Q: The target is a protein-tyrosine-phosphatase from Chloroflexota, and the binder is a nanobody.

Target sequence: MIGVLFLCTGNICRSPMAHGIFNHLVREANLQDRIFADSAGIDSYEAGQPTHSGTVSVLKKHGIIFSKRARLLTEQDGANFHYLIGMTHDHIRALERIRLIANNPHAHVALLLDYAPQLGVREVPDPYYTGKFEECYMLVNAGVRGLLAAIRREYGL

Starting nanobody: QVQLVESGGGLVQAGGSLRLSCAASGYTSGIRRMGWFRQAPGKEREGVAAMLTFDGSALYADSVKGRFTISRDKGKNTVYLQMDSLKPEDTATYYCAAVERRSPVRDTVQWGQGTQVTVSS

Here is the predicted structure of the unmutated complex.
Amino acid sequence: MIGVLFLCTGNICRSPMAHGIFNHLVREANLQDRIFADSAGIDSYEAGQPTHSGTVSVLKKHGIIFSKRARLLTEQDGANFHYLIGMTHDHIRALERIRLIANNPHAHVALLLDYAPQLGVREVPDPYYTGKFEECYMLVNAGVRGLLAAIRREYGL
Amino acid sequence: QVQLVESGGGLVQAGGSLRLSCAASGYTSGIRRMGWFRQAPGKEREGVAAMLTFDGSALYADSVKGRFTISRDKGKNTVYLQMDSLKPEDTATYYCAAVERRSPVRDTVQWGQGTQVTVSS
Repeated sequence: MIGVLFLCTGNICRSPMAHGIFNHLVREANLQDRIFADSAGIDSYEAGQPTHSGTVSVLKKHGIIFSKRARLLTEQDGANFHYLIGMTHDHIRALERIRLIANNPHAHVALLLDYAPQLGVREVPDPYYTGKFEECYMLVNAGVRGLLAAIRREYGL
Repeated sequence: QVQLVESGGGLVQAGGSLRLSCAASGYTSGIRRMGWFRQAPGKEREGVAAMLTFDGSALYADSVKGRFTISRDKGKNTVYLQMDSLKPEDTATYYCAAVERRSPVRDTVQWGQGTQVTVSS
């Protein structure tokens, strides 16, 4: 199975949003037995917290029911996933560190918005601080769609 | 397409220092990170240090943090590993590694042939 991990700082806004959208698209494509996703955060303060209500609400507005409990990124995540996807360059540095430790030659680290270059924005702003959950959704959705399309092309799915 | 040549290994007493170099040649524009791994006899290969191309950040395994420093030349095709305060447990074959971008969803790793570092007590 192909594994995708989405990382943001808290695992309550951006990465659960990406996770929920990705799961929805995989199900629509009937690929749930070929591709799976998870999400994690860097900040121990948020571990165990539910998905932020702003993320839950914007996903629901777009027909997606999703929530989870936040968890920390682990070194085992570097071994367990083919794709390690961050929202900002700080997240990329964290993912590259666990890739180094895990010595996983199959891991691929990238920014989510590398898969939506037409947007002209490289990082996803944190809606926890901006309050702009719909704008965050539009960026994250575009990136997730581009990522899934690129994965499907690579594996002939 | 990328060829990696390590140098700088050798025998040193505990507490001493060595500097490893890795020169990359061939088609180097796709390199996303360069770094060092090591393997002691009977152990799994482990990551030691890496340098990210996009911002020059250095990353370290916990076992070497504060003792080892990765750096690169201004041409960015050679990385160095300065190894200070060496311990017998640092004894290993050290491999240079470069991660190349092959597609938006595929990276590959190129490995050097390795250089031996031996730290005597």

Where is the site?

A: It spans target helices carrying H89 to L100, Y115 and A150 to E154, strand residues including Y83 and H108, and the loop around P105. Numbering is sequential along each chain, not by an antibody scheme. All structures and binding outcomes here are computed, with no experiment behind them.

Q: Is binding enhanced by the first step, D55A+S103F?

A: No, predicted binding is greatly diminished. In CDR2, D55 gives up a salt bridge with target R93. In CDR3, a bulky ring replaces S103, which only grazes target H108 and E154. No reliable pose emerges, and neither replacement can be singled out.

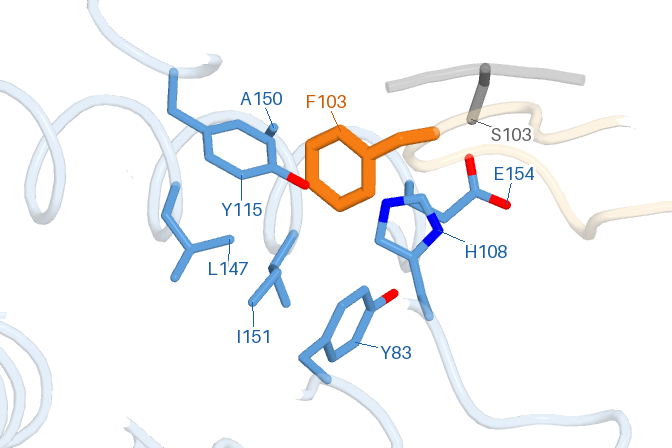
S103F overlaid on the earlier pose near target H108, Y115 and E154, with the old side chain gray, the new one orange and target residues blue. Throughout, dashed lines are the polar contacts of just the one model drawn; the text follows the consensus of the predictions, so the two can differ.

Q: Would you expect A50F+D55Q+S57W to destabilise the complex?

A: Yes, it is likely to be severely destabilised. A50 and S57 lightly brush target L100 and R93 respectively, and D55 pairs with R93. Crowding or the lost charge could be responsible, but the variant's placement is too uncertain to tell.

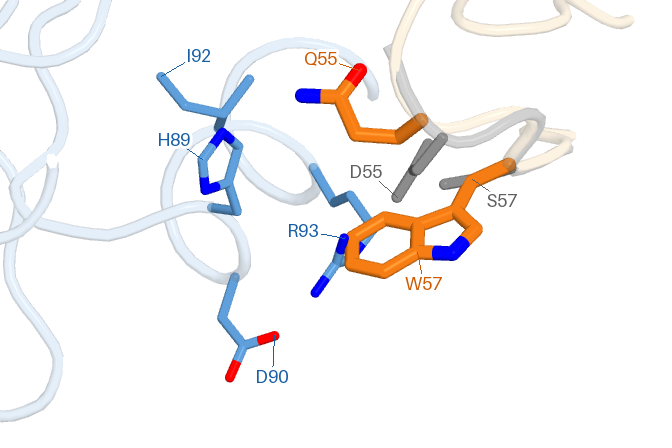
D55Q+S57W overlaid on the earlier pose beside target H89, D90 and R93.

Q: Is F54R a gain, a loss or neutral for binding?

A: A large predicted loss. F54 rests against target H89 and I92, while the variant finds no convincing pose. Trading that ring for another positive charge near target R93 may be too costly in this background.

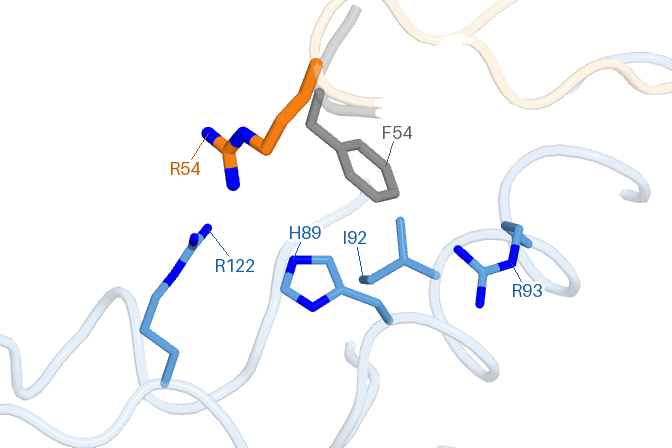
F54R overlaid on the earlier pose near target H89, I92 and R93.

Q: Does R33S+F54R show enhanced affinity over the best design so far?

A: Yes, predicted affinity is enhanced, and both replacements carry forward. R33 in CDR1 forms a salt bridge with target E96 but sits near the like-charged R99, whereas S33 makes no lasting contact. R54 lies against target H89 and hydrogen-bonds to it. Binder F37 and W111 gain packing with target P105, and binder A50 with L100.

Since F54R alone fares badly, R33S makes the difference, perhaps by relieving repulsion and letting the nanobody settle closer.

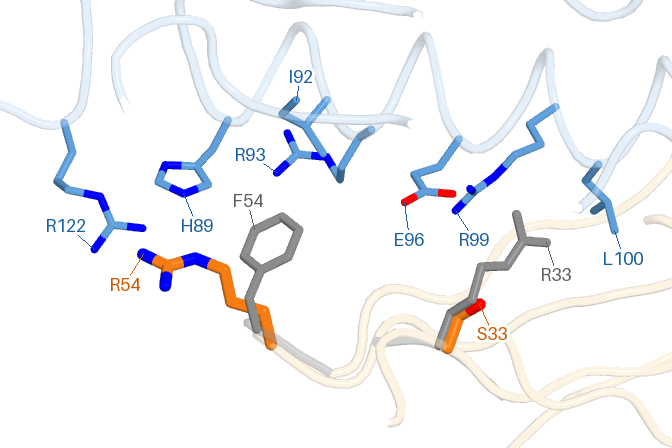
R33S+F54R with target H89, E96, R99 and L100.

Q: Does L52Q+L59I+D107E outperform that new best design?

A: No, it is predicted to underperform badly, with no dependable pose. The leucines lie along target R93, E96 and R97, while D107 forms a salt bridge with target R99 and a hydrogen bond with H108. Glutamate keeps the charge but may reach too far, though any of the three could be responsible.

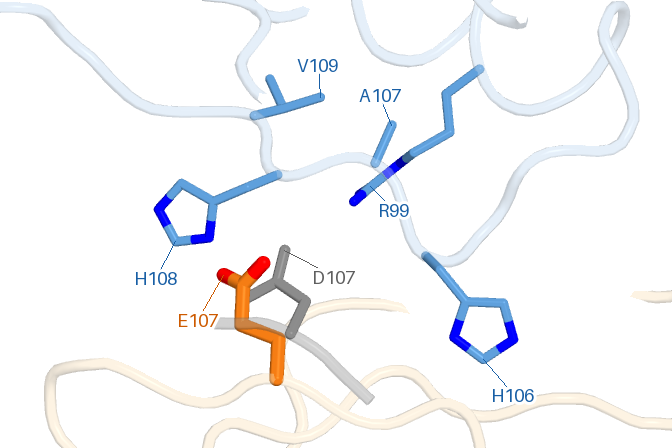
D107E overlaid on the earlier pose near target R99 and H108.

Q: Does V105S hurt binding?

A: Yes, it hurts modelled binding greatly. V105 nestles among target Y83, Y115, A150 and E154. Serine keeps the backbone hydrogen bond to Y83 and adds bonds to E154 and the A150 backbone, but loses the packing against Y115. Nonpolar filling seems to matter more here than extra hydrogen bonds.

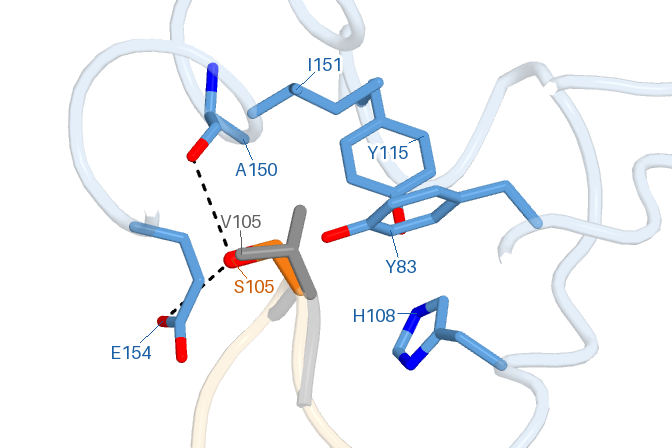
V105S among target Y83, Y115, A150 and E154.

Q: Is binding enhanced by R54S+S103G+D107S?

A: No, it is expected to fall sharply. The side chains engaging target H89, R99 and H108 are shortened, and glycine may loosen CDR3. The variant cannot be placed reliably, and the effects are not separable.

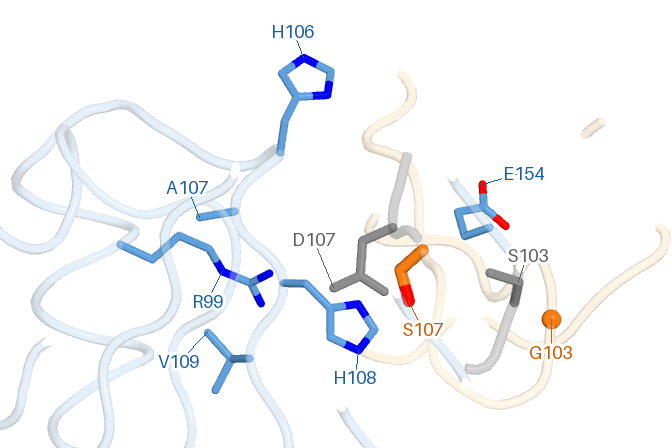
S103G+D107S overlaid on the earlier pose near target R99, H108 and E154.

Q: Would you expect S103D to destabilise the complex?

A: Yes, strong destabilisation is predicted, with no clear pose. Serine only just reaches target H108 and E154, but aspartate would put a negative charge beside that glutamate, so repulsion is plausible.

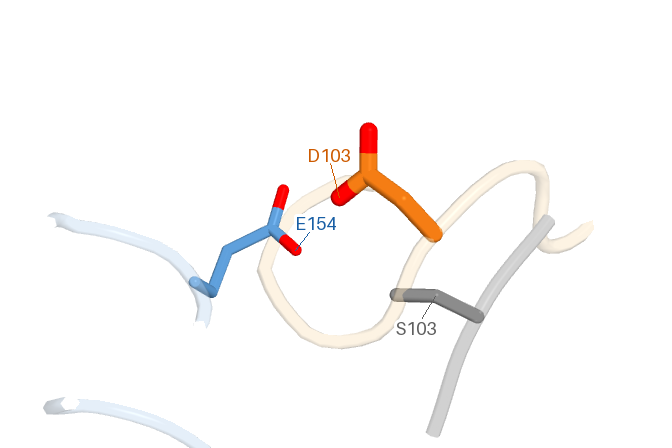
S103D overlaid on the earlier pose beside target E154.

Q: How would you label P104G+V105A+D107S: gain, loss or neutral?

A: A heavy loss in computed binding. The P104 backbone hydrogen-bonds to target H108 and Y115, V105 supplies nonpolar packing, and D107 pairs with target R99. A floppier loop with smaller side chains may hold none of this, though no trustworthy pose confirms it.

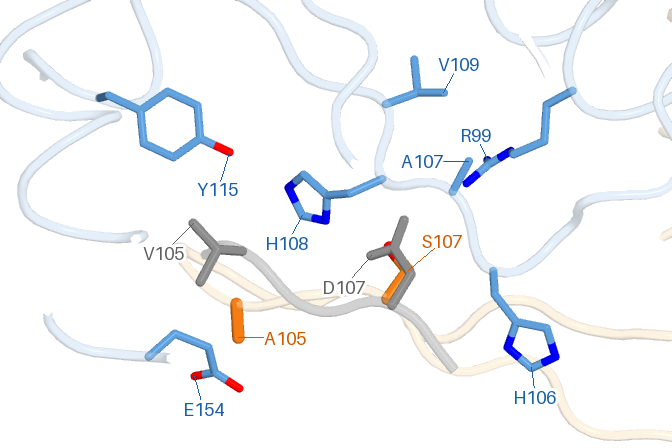
V105A+D107S overlaid on the earlier pose near target R99, H108 and Y115.

Q: Does R54Q+R101S+D107S show higher affinity than the best design so far?

A: No, predicted affinity is much lower, and the new contacts are uncertain. Besides changing the partners of target H89 and R99, this step removes binder R101, which leans on target H108 and hydrogen-bonds to the target's V109 backbone.

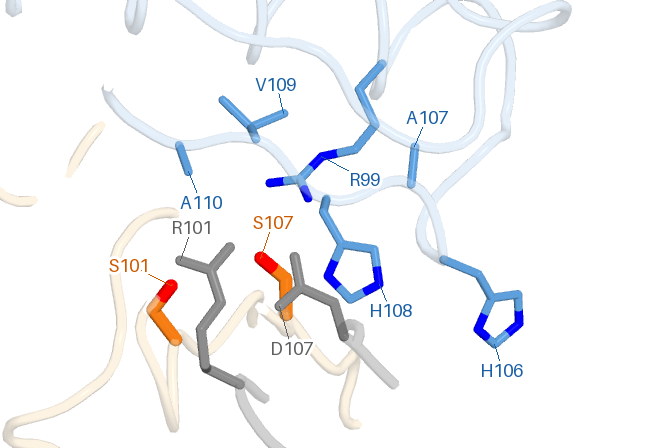
R101S+D107S with target R99, H108 and V109.

Q: Does S103P outperform the best design so far?

A: No, it falls far behind in the predictions and has no settled pose. Serine's faint contacts do not explain this. Proline may force a backbone shape that displaces the neighbouring CDR3 residues.

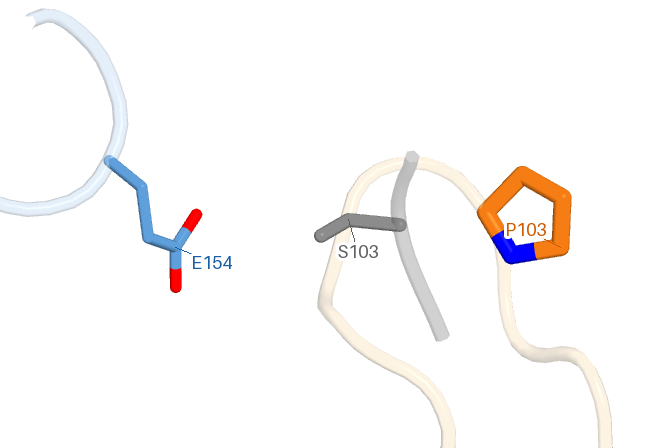
S103P overlaid on the earlier pose beside target E154.

Q: Does R54K+L59T+V105Y hurt binding?

A: Yes, predicted binding suffers badly. Tyrosine may be too large for valine's niche by target Y83 and Y115. However, the residues touching target H89, E96 and R97 change too, and no credible pose points to a cause.

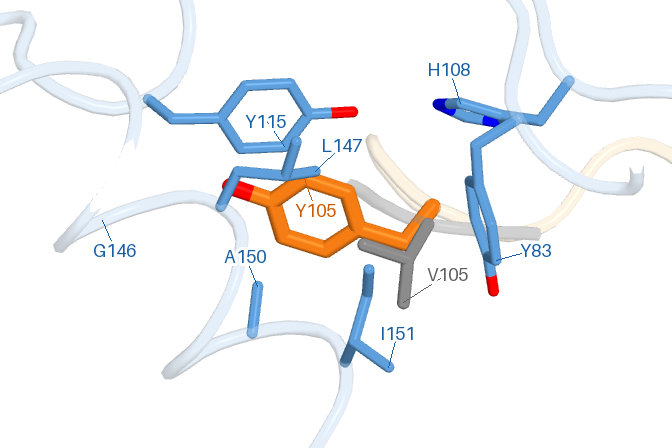
V105Y overlaid on the earlier pose among target Y83, Y115 and A150.

Q: Is binding enhanced by D107S alone?

A: No, modelled binding is greatly diminished, leaving no reliable pose. Serine cannot replace the salt bridge to target R99 and may also lose aspartate's hold on H108. This could be enough to sink the earlier combinations containing D107S, without clearing their other replacements.

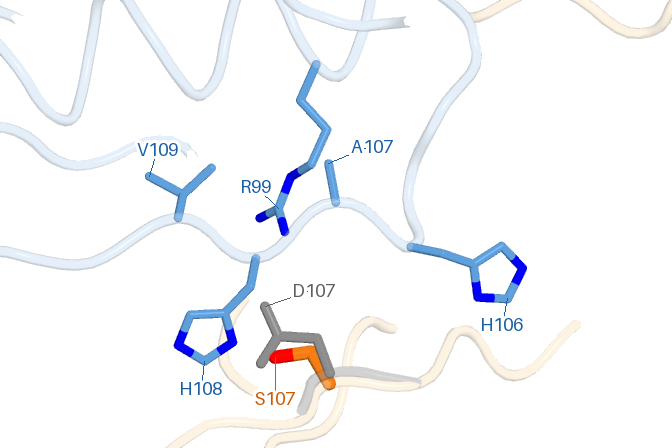
D107S overlaid on the earlier pose near target R99 and H108.

Q: Would you expect R101A+P104K to destabilise the complex?

A: Yes, it is expected to be far less stable, and its arrangement is unclear. Alanine cannot match arginine's reach to target H108 and V109, while losing proline may relax the backbone that bonds to target H108 and Y115. Either could matter.

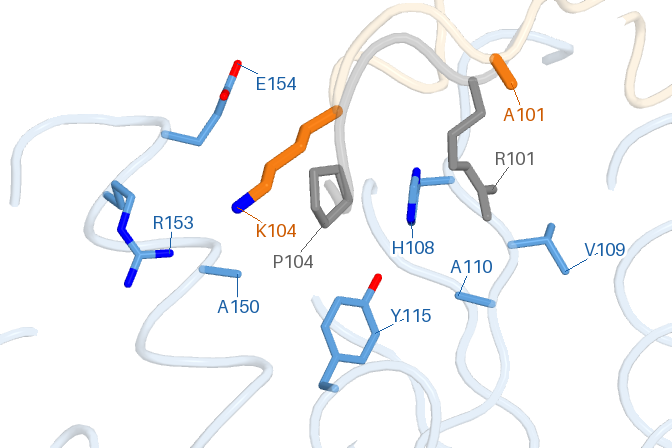
R101A+P104K overlaid on the earlier pose near target H108, V109 and Y115.

Q: Is G30S+R54F+R101P a gain, a loss or neutral?

A: A predicted gain, so all three carry forward. F54 trades arginine's hydrogen bond for packing across target H89 and I92. Position 30 has no persistent contact before or after, and P101 gives up the contacts with target H108 and V109. Binder S103 gains a hydrogen bond to target E154. The restored ring may help, but this step does not isolate it.

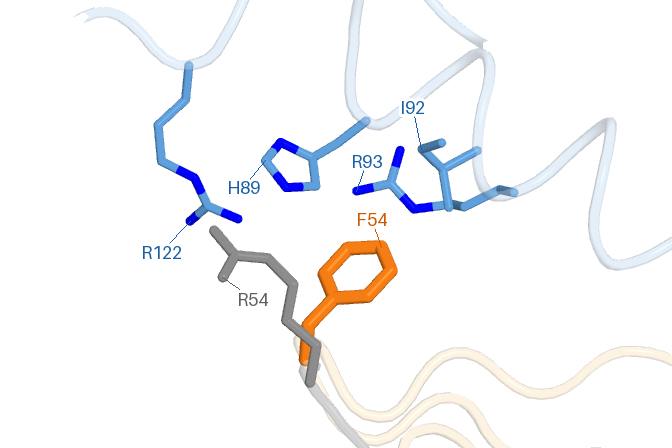
R54F beside target H89, I92 and R93.

Q: Does P101R show enhanced affinity over that design?

A: Yes, computed affinity is enhanced, making this the best design so far. Unlike proline, arginine lies against target H108 and bonds to the target's V109 backbone. Binder R106 gains a backbone hydrogen bond with H108, while binder R32 and S103 lose their bonds to target V109 and E154. The previous gain apparently comes despite R101P.

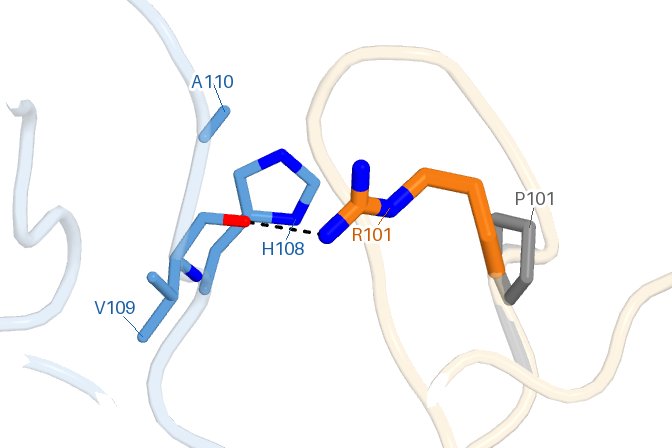
P101R with target H108, V109 and A110.

Q: Does V105G outperform the best design so far?

A: No, it is predicted to underperform by a wide margin. Valine contacts target Y83, Y115, A150, I151 and E154, whereas glycine makes only a backbone hydrogen bond with Y115. Binder P104 also loses its backbone bonds, and binder L59 its packing against target R97, suggesting that valine steadies the wider interface.

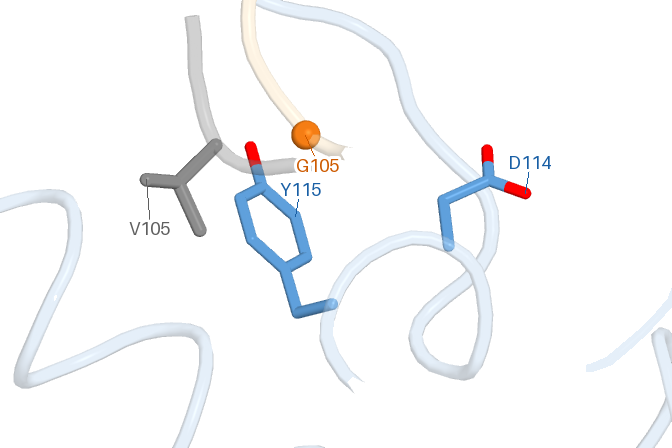
V105G near target D114 and Y115, with the old binder overlaid on the new pose.

Q: Which design is best overall?

A: The one from the P101R step, predicted to bind far better than the start and with a confidently modelled interface. Positions 54 and 101 are back to their original residues, so the net change is G30S+R33S.

Final nanobody: QVQLVESGGGLVQAGGSLRLSCAASGYTSSIRSMGWFRQAPGKEREGVAAMLTFDGSALYADSVKGRFTISRDKGKNTVYLQMDSLKPEDTATYYCAAVERRSPVRDTVQWGQGTQVTVSS

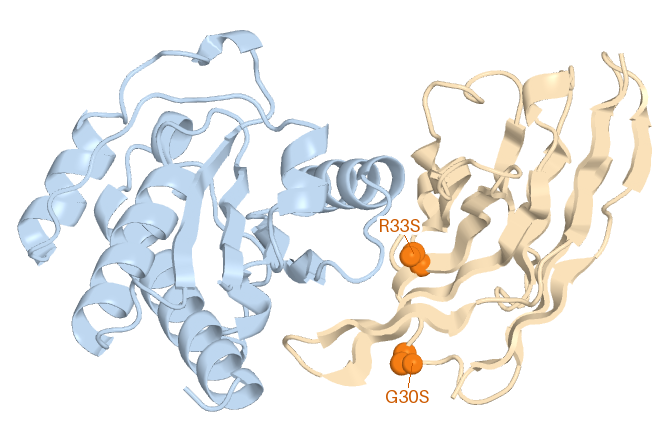
The final complex, with the target pale blue, the binder pale orange and the side chains changed by G30S+R33S as orange spheres.

Q: What does this target want from a binder?

A: In CDR3, the predictions favor a compact nonpolar valine at 105 against target Y83, Y115 and A150, aspartate at 107 for target R99 and H108, and arginine at 101 for target H108 and V109. Single replacements support each, as they do serine at 103. The P104 backbone bonds and the salt bridge from R106 to target E154 complete the loop's modelled grip.

In CDR2, the favored design lays F54, L52 and L59 along the target helix from H89 to R97 and pairs D55 with R93, while framework F37 and W111 cover target P105. Their individual contributions are less certain. At binder position 33, a small neutral serine is favored over arginine, even at the cost of a salt bridge, while G30S is never tested alone.

The predictions argue against a long positive side chain near target R99, aspartate or proline at binder 103, serine or glycine at 105, and losing the negative charge at 107.